# Designing a minibinder against Acidaminococcus Prp

The binder covers a mostly helical surface of Prp, a ribosomal processing cysteine protease from Acidaminococcus. Small and hydrophobic side chains lie there among polar and charged ones.

Target sequence: MIAVDIYYNRHGRIRRYRVSGHAEYNPEGFDEVCYAVSLNTQVAANGLNEVLHRKVDYSIDQEDGSLAVRLVDEPDAKTDAVLKTMVCGLRHLQKTYSQDYLMIKEHRR

Starting binder: QFLDEFPPEVQEALRKAWERFKETVREGEDDDEDVREIKERVLEVLETVLDVAAELLGSAEAAERFEEYKEDLRRFVRRS

In silico complex, binder last:
């Protein structure tokens, strides 16, 4: 199972997210769920950094392969456009493959 | 760096899609128009790389699921 943790600031905008675990949808080969989640979440990080020119704290844990992405400065309407589109995509993936393979957790202040 | 875990064909598709995206983003535009445009451009990047990924998978079932994914995202983007 993949877990995506999404962290909101006090204004309801996304400031950080974390992707961890493995779907194990296809444990013997190419796992389409892991791939689609990785594409969605990495496209979002790239959009923040390469298109919106925002400072992003991006790291991969070498032991478990988890991805952490955090906006260094306060989010705004443009960063939220990128990140809410990512969340929309993740929710559709969860509906397609079920909650057995993808869990989305929201953390509000 | 975070693209290195994907096959070279996906990495190249991502690179090309981002170059098109960068060429079309206008700085200093109205925030509401910029928000909608940003959503459409993120969707275009996702669609491009999902098409390449489906081709590499060679699985008709995965390709059909990716098409449903893209259709749902288009509905989301068009509502905003």
């Amino acid at each position: 199972m993949i877990a995506v943790d999404i962290y909101y600031n006090r204004h309801g905008r996304i400031r950080r997210y974390r992707v961890s675990g493995h779907a194990e949808y296809n444990p013997e080969g190419f796992d389409e769920v892991c791939y689609a989640v990785s594409l969605n979440t990495q496209v979002a990080a790239n959009g923040l950094n390469e298109v919106l020119h925002r400072k992003v704290d991006y790291s991969i844990d070498q032991e478990d392969g988890s991805l952490a992405v955090r906006l260094v400065d306060e989010p705004d309407a443009k960063t939220d456009a990128v990140l809410k589109t990512m969340v929309c995509g993740l929710r559709h993936l969860q509906k397609t493959y079920s909650q057995d393979y993808l869990m989305i957790k929201e953390h509000r202040r | 760096q975070f693209l290195d875990e994907f096959p070279p064909e996906v990495q190249e598709a991502l690179r090309k899609a981002w170059e098109r995206f960068k060429e079309t983003v206008r700085e200093g535009e109205d925030d509401d128009e910029d928000v909608r445009e940003i959503k459409e451009r993120v969707l275009e990047v996702l669609e491009t790389v999902l098409d390449v990924a489906a081709e590499l998978l060679g699985s008709a079932e995965a390709a059909e699921r990716f098409e449903e994914y893209k259709e749902d995202l288009r509905r989301f983007v068009r509502r905003s």

The starting binder has 80 residues and three helices, and its placement on Prp is uncertain. All structures and outcomes here come from computer prediction, not laboratory measurement. Each mutant is made from the parent sequence, meaning the best design so far, and compared with it. Mutations always refer to the binder.

## F6Y/F66M

Q: What does F6Y/F66M do to the starting binder?

A: The predicted effect is negative. Position 6, in the opening loop, gains a hydroxyl, and position 66, in helix 3, trades a ring for a flexible chain. Neither design has a reliable pose, so contacts cannot explain the drop.

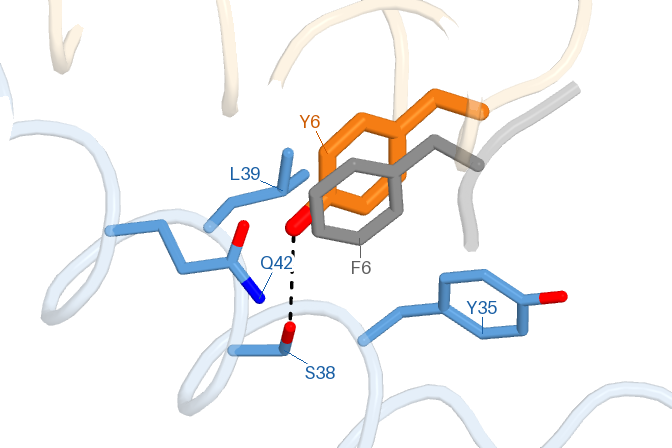
F6Y near Prp's Tyr35, Leu39 and Gln42, with the old side chain gray, the new one orange and target residues blue. The close-ups each come from a single predicted structure, whose polar contacts are dashed; the discussion ignores those that don't recur across predictions.

## F21I/V49L/L57I

Q: How does F21I/V49L/L57I compare?

A: Its predicted effect is neutral, and the parent sequence stays. The mutant does take a definite position: Ile21 in helix 1 rests on Prp's Val51, while in helix 2, Leu49 meets the target's Leu39 and Ile57 its Phe30 and Glu32. These largely hydrophobic pairings bring no clear gain.

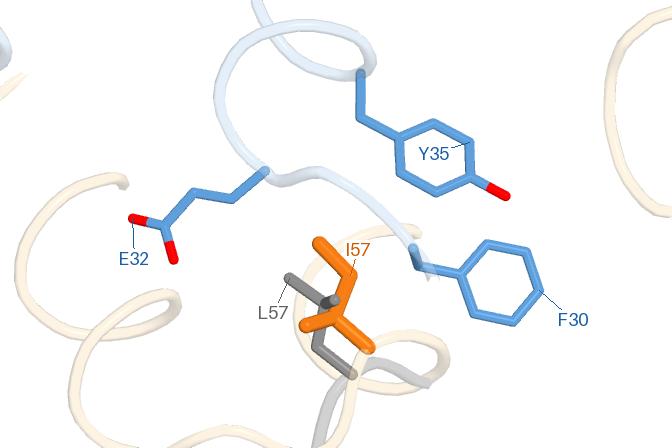
L57I beside the target's Phe30, Glu32 and Tyr35.

## D34W/I38V/A62V/L73I

Q: What happens with D34W/I38V/A62V/L73I?

A: The predicted effect is neutral. Helix 2 swaps an acid for a large ring and loses a methyl group, while helix 3 gains beta-branched side chains. Placement remains uncertain, and nothing is carried forward.

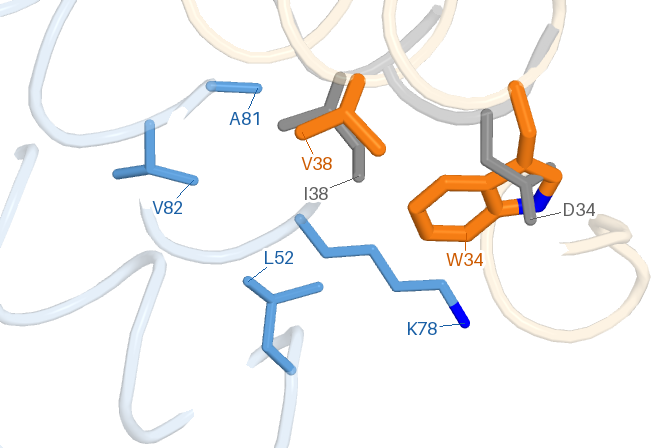
I38V and D34W with Prp's Leu52, Lys78, Ala81 and Val82.

## E5Q/D34Y/R65K

Q: Does E5Q/D34Y/R65K change the picture?

A: This mutant is neutral in the prediction and is not kept. It does settle on Prp, with Tyr34 of helix 2 against the target's Lys78. Lys65 in helix 3 hydrogen-bonds to Prp's Tyr25 and lies along its Thr96 and Tyr97, while Gln5 in the opening loop finds no lasting partner.

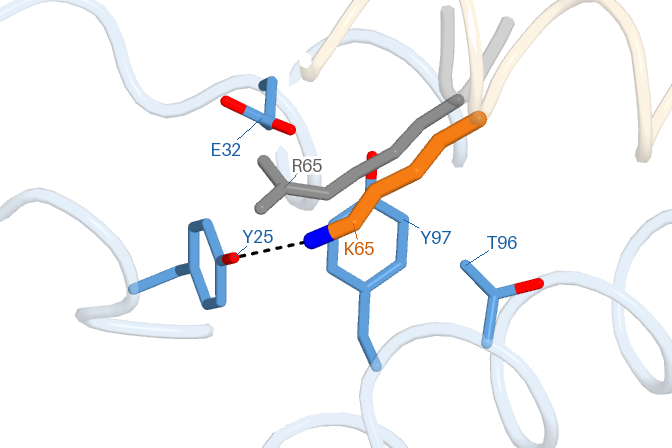
R65K among the target's Tyr25, Glu32, Thr96 and Tyr97.

## F6Y/L46A/F66A

Q: How does F6Y/L46A/F66A fare?

A: The prediction shows a negative effect. Alongside the loop tyrosine, large hydrophobic side chains in helices 2 and 3 shrink to alanine. That could remove useful packing, but there is no dependable pose to check.

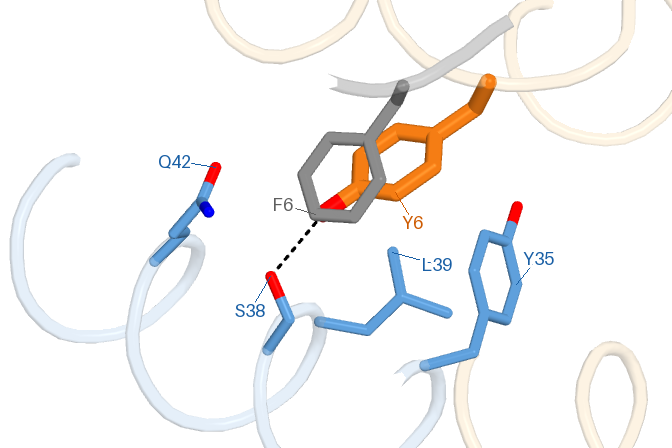
F6Y with Prp's Tyr35, Ser38, Leu39 and Gln42.

## F2V/D34E/K39D/R65G

Q: What follows from F2V/D34E/K39D/R65G?

A: A negative effect is predicted. The opening loop loses a ring, helix 2 gets a longer acid and a charge reversal, and helix 3 receives glycine, which tends to destabilize helices. With placement unresolved, the cause is unknown.

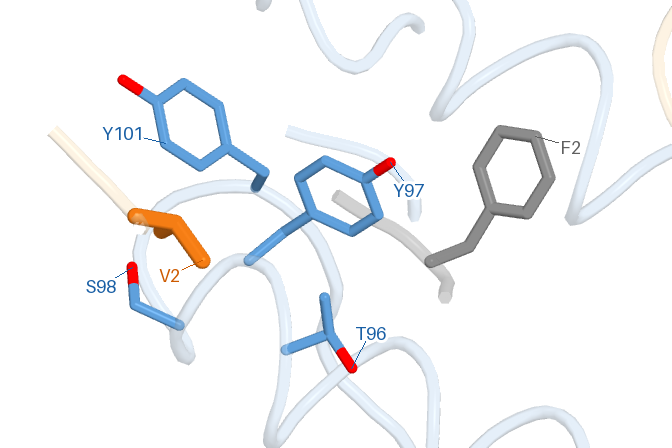
F2V near Prp's Thr96, Tyr97, Ser98 and Tyr101, with the old binder overlaid on the new pose.

## V45I/F76M

Q: What is the effect of V45I/F76M?

A: It is predicted to be negative. Both mutations stay hydrophobic, adding a methyl group in helix 2 and replacing a ring in helix 3. No trustworthy contacts are available to account for the result.

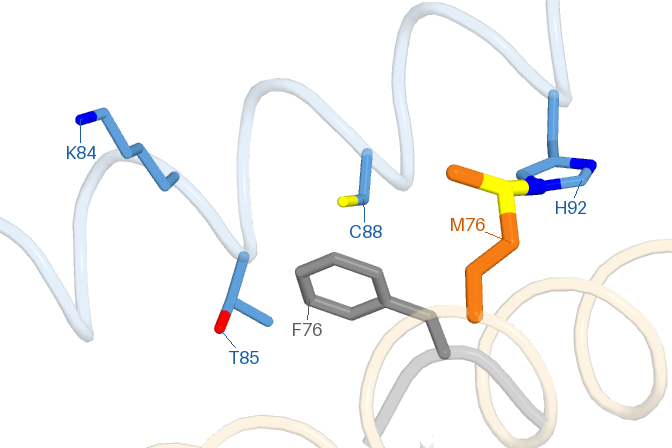
F76M beside the target's Lys84, Thr85, Cys88 and His92.

## K39N/L46I

Q: How does the binder respond to K39N/L46I?

A: The predicted effect is negative. Both mutations lie in helix 2, and asparagine and isoleucine generally favor helices less than the residues they replace. That explanation is only a guess, since the pose is still unsettled.

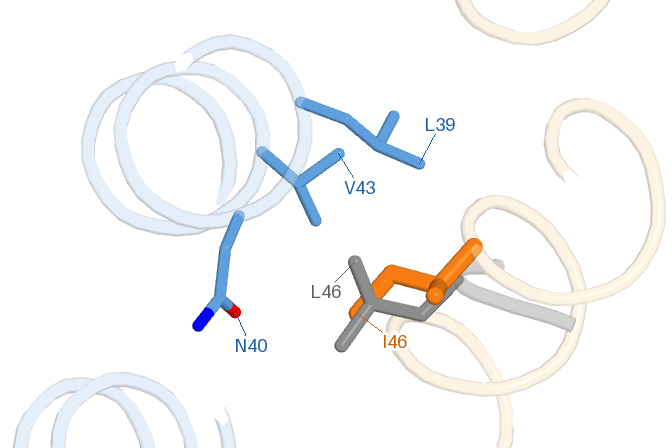
L46I with Prp's Leu39, Asn40 and Val43.

## W18K/Y69I

Q: What comes of W18K/Y69I?

A: The mutant has a negative predicted effect. Helix 1 exchanges a broad aromatic ring for a charged chain, and helix 3 exchanges tyrosine for a smaller aliphatic residue. The model cannot place either design firmly enough to show why this matters.

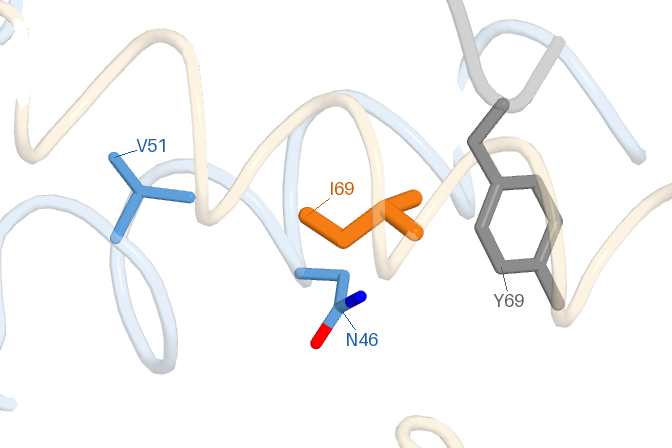
Y69I near Prp's Asn46 and Val51, with the old binder superimposed on the new pose.

## E5V/P7A/L46M/A62H

Q: Where does E5V/P7A/L46M/A62H leave the design?

A: The predicted effect is negative, so the starting binder remains the parent sequence. The opening loop loses a charge and a rigid proline, helix 2 gains methionine and helix 3 gains histidine. Again there are no reliable contacts to interpret.

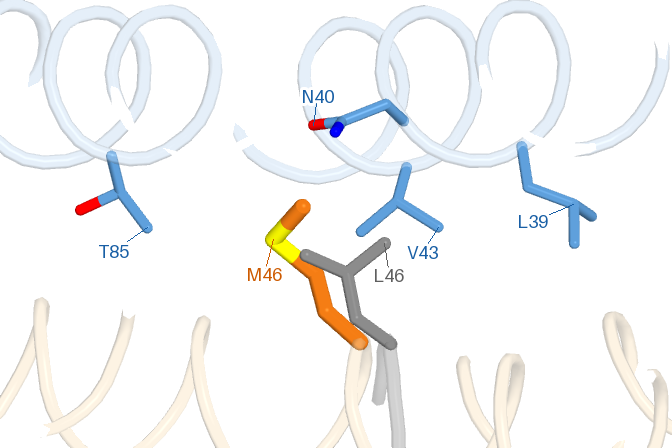
L46M among the target's Leu39, Asn40, Val43 and Thr85.

## V10A/K39M/L73M

Q: What does V10A/K39M/L73M do?

A: Its predicted effect is positive, and it becomes the parent sequence. The previously unplaced binder now docks, with Met39 of helix 2 on Prp's Ala81 and Met73 of helix 3 across its Thr85, Cys88 and Gly89. Ala10 in helix 1 has no consistent target contact.

Small target residues leave room that a long, flexible, nonpolar side chain can fill. The methionines plausibly help in this way, although no mutation is tested alone.

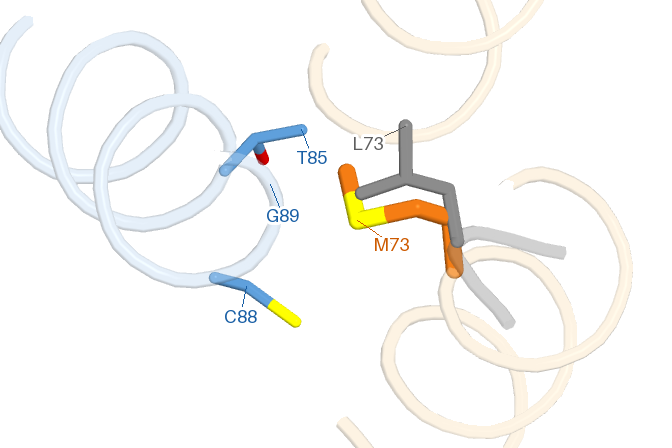
L73M with Prp's Thr85, Cys88 and Gly89.

## F2W/K22E

Q: How does F2W/K22E compare with this parent sequence?

A: The predicted effect is strongly positive, and both mutations are carried forward. In the opening loop, Phe2 lies on Prp's Gln42 and Val43, whereas Trp2 lies on its Val43 and Asn46. In helix 1, Lys22 only grazes the target's Val51, but Glu22 rests against it.

Elsewhere, binder Asp30 gains a salt bridge to Prp's Lys78 and binder Val49 reaches its Val43, while binder Phe76 leaves its Thr85. The gain may reflect better seating of the whole binder, and cannot be assigned to one mutation.

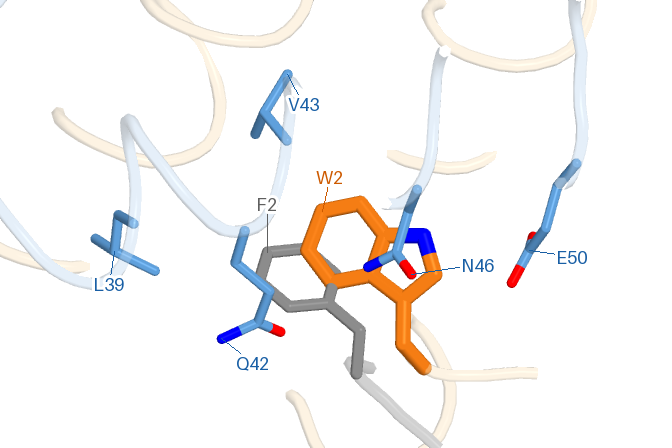
F2W with the target's Gln42, Val43 and Asn46.

## V42Q/E67R

Q: What happens on adding V42Q/E67R?

A: The effect is negative in the prediction, and the mutant is dropped. Gln42 in helix 2 retains valine's packing on Prp's Val82 and Thr85 and adds a hydrogen bond to the backbone of that Val82. Position 67 in helix 3 stays clear of the target with either charge.

The binder also loses the contacts of Trp18 with Prp's Gly47, Glu22 with its Val51 and Val49 with its Val43. A new hydrogen bond does not guarantee a better overall result.

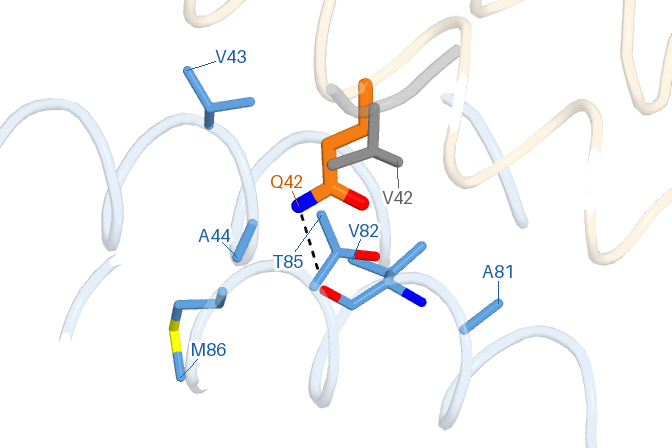
V42Q near Prp's Val82, Thr85 and Met86.

## L3I/V35L/V42Q

Q: How does L3I/V35L/V42Q fare?

A: A large positive effect is predicted, making this the parent sequence. In helix 2, Val35 touches only Prp's Ala77, while the longer Leu35 also reaches its Lys78 and Ala81. Gln42 again adds the backbone hydrogen bond to valine's packing. Loop position 3 has no stable target contact before or after.

The gain comes despite binder Trp2, Trp18 and Glu22 losing touch with Prp's Val43, Gly47 and Val51, respectively. Because V42Q appears in mutants with opposite outcomes, its companions evidently matter. Leucine's wider reach is a plausible contributor, though E67R may also have held back the earlier mutant.

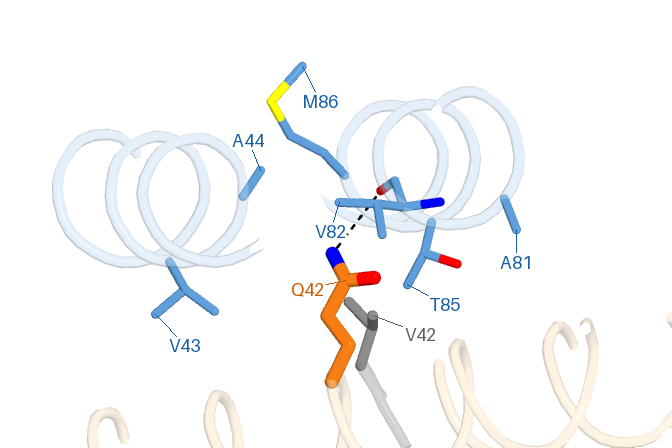
V42Q with the target's Ala81, Val82 and Thr85.

## F21I/Y69Q/F76A

Q: What results from F21I/Y69Q/F76A?

A: The predicted effect is strongly negative. In the parent sequence, Phe21 of helix 1 covers Prp's Gly47 and Val51. In helix 3, Tyr69 hydrogen-bonds to the target's Asn40 and lies on its Gly89, His92 and Leu93, while Phe76 covers its Lys84, Thr85 and Cys88.

The mutant no longer has a reliable pose. Removing these rings together probably strips away too much packing, but that does not make each one essential.

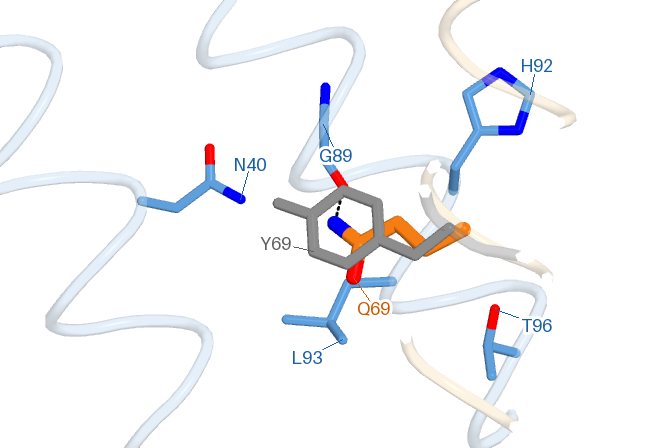
Y69Q among Prp's Asn40, Gly89, His92 and Leu93.

## W18F/K70A/D72G

Q: What does W18F/K70A/D72G change?

A: Here the prediction gives a large negative effect. Trp18 in helix 1 spans Prp's Asn46, Glu50 and Val51, and the smaller Phe18 misses Glu50. In helix 3, Asp72 packs against and hydrogen-bonds to the target's His92 and forms a salt bridge with its Lys95. Gly72 offers only a backbone hydrogen bond to His92. Position 70 has no regular target contact in either design.

Binder Trp2 regains Prp's Val43, while binder Met73 loses its Cys88. The smaller ring and missing salt bridge are both possible costs.

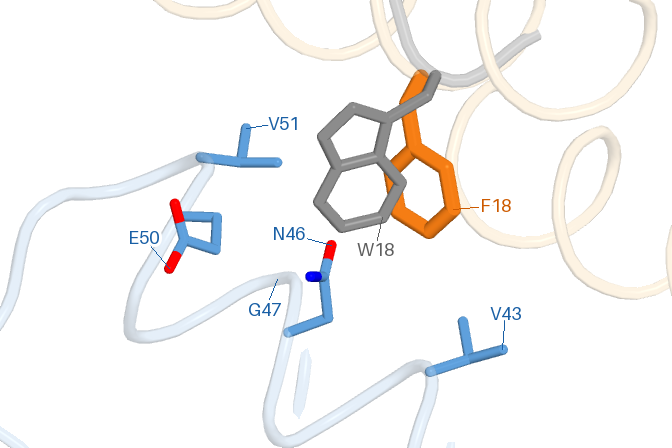
W18F beside the target's Asn46, Glu50 and Val51.

## I38L/Y69V/D72G/F76D

Q: What is the outcome of I38L/Y69V/D72G/F76D?

A: The predicted effect is positive, and the mutant is kept. In helix 2, Leu38 preserves isoleucine's contact with Prp's Lys78 and adds its Val82. In helix 3, Val69 gives up the target's Asn40 and Gly89, keeps His92 and Leu93, and gains Thr96. Gly72 again forfeits the salt bridge and bonds to Prp's His92 through its own backbone. Asp76 drops phenylalanine's contacts with the target's Lys84 and Thr85, but keeps Cys88 and hydrogen-bonds to His92.

Binder Val25, Leu50 and Met73 newly touch Prp's Lys78, Ala36 and His92, respectively, while binder Leu35 loses its Ala81 and Met73 its Thr85. Asp76 may make up for the acid removed at position 72, which would fit D72G's mixed outcomes, but no mutant tests this directly.

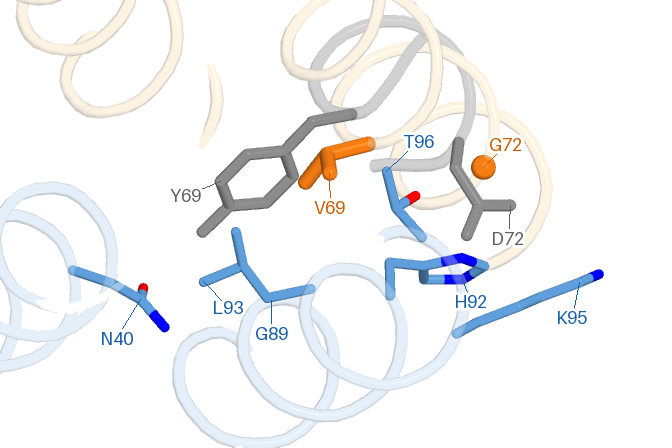
Y69V and D72G with Prp's His92, Leu93, Lys95 and Thr96.

## The resulting design

The best design combines V10A/K39M/L73M, F2W/K22E, L3I/V35L/V42Q and I38L/Y69V/D72G/F76D. Its interface is modelled with confidence, and its predicted improvement over the start is large.

Final binder: QWIDEFPPEAQEALRKAWERFEETVREGEDDDEDLRELMERQLEVLETVLDVAAELLGSAEAAERFEEVKEGMRRDVRRS

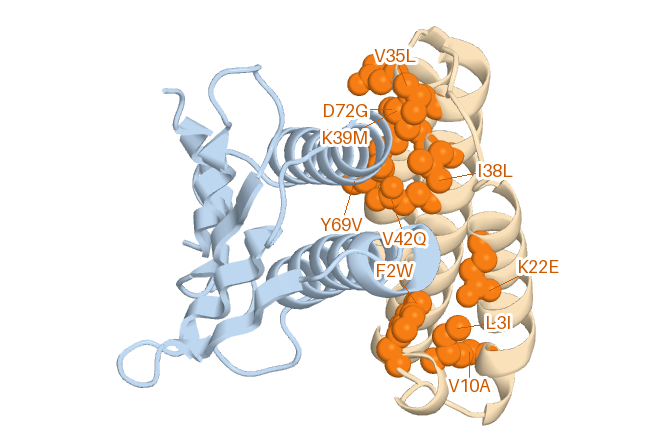
The final complex, with Prp pale blue, the binder pale orange and side chains that differ from the start as orange spheres.

## What Prp wants from a binder

The predictions favor a long, mostly nonpolar face on helix 2. Binder Leu35, Leu38 and Met39 cover Prp's Ala77, Lys78, Ala81 and Val82, and binder positions 45, 46, 49, 50, 53 and 57 continue the packing from its Val43 to its Phe30. Aromatic side chains at binder positions 2, 18 and 21 cover the target's Asn46 to Val51 patch. On helix 3, binder Met73 fills the space over Prp's Cys88 and Gly89, with Val69 against its His92, Leu93 and Thr96.

Polar groups in the favored design have specific partners. Binder Gln42 bonds to the backbone of Prp's Val82, and binder Asp76 and the Gly72 backbone bond to its His92. Binder Asp30 and Arg65 form salt bridges with the target's Lys78 and Glu32.

The predictions argue against stripping the rings from positions 21, 69 and 76 together, and suggest caution in shrinking Trp18 or removing Asp72 without another acid nearby. Since every mutant carries several mutations, these preferences apply to combinations more securely than to single residues.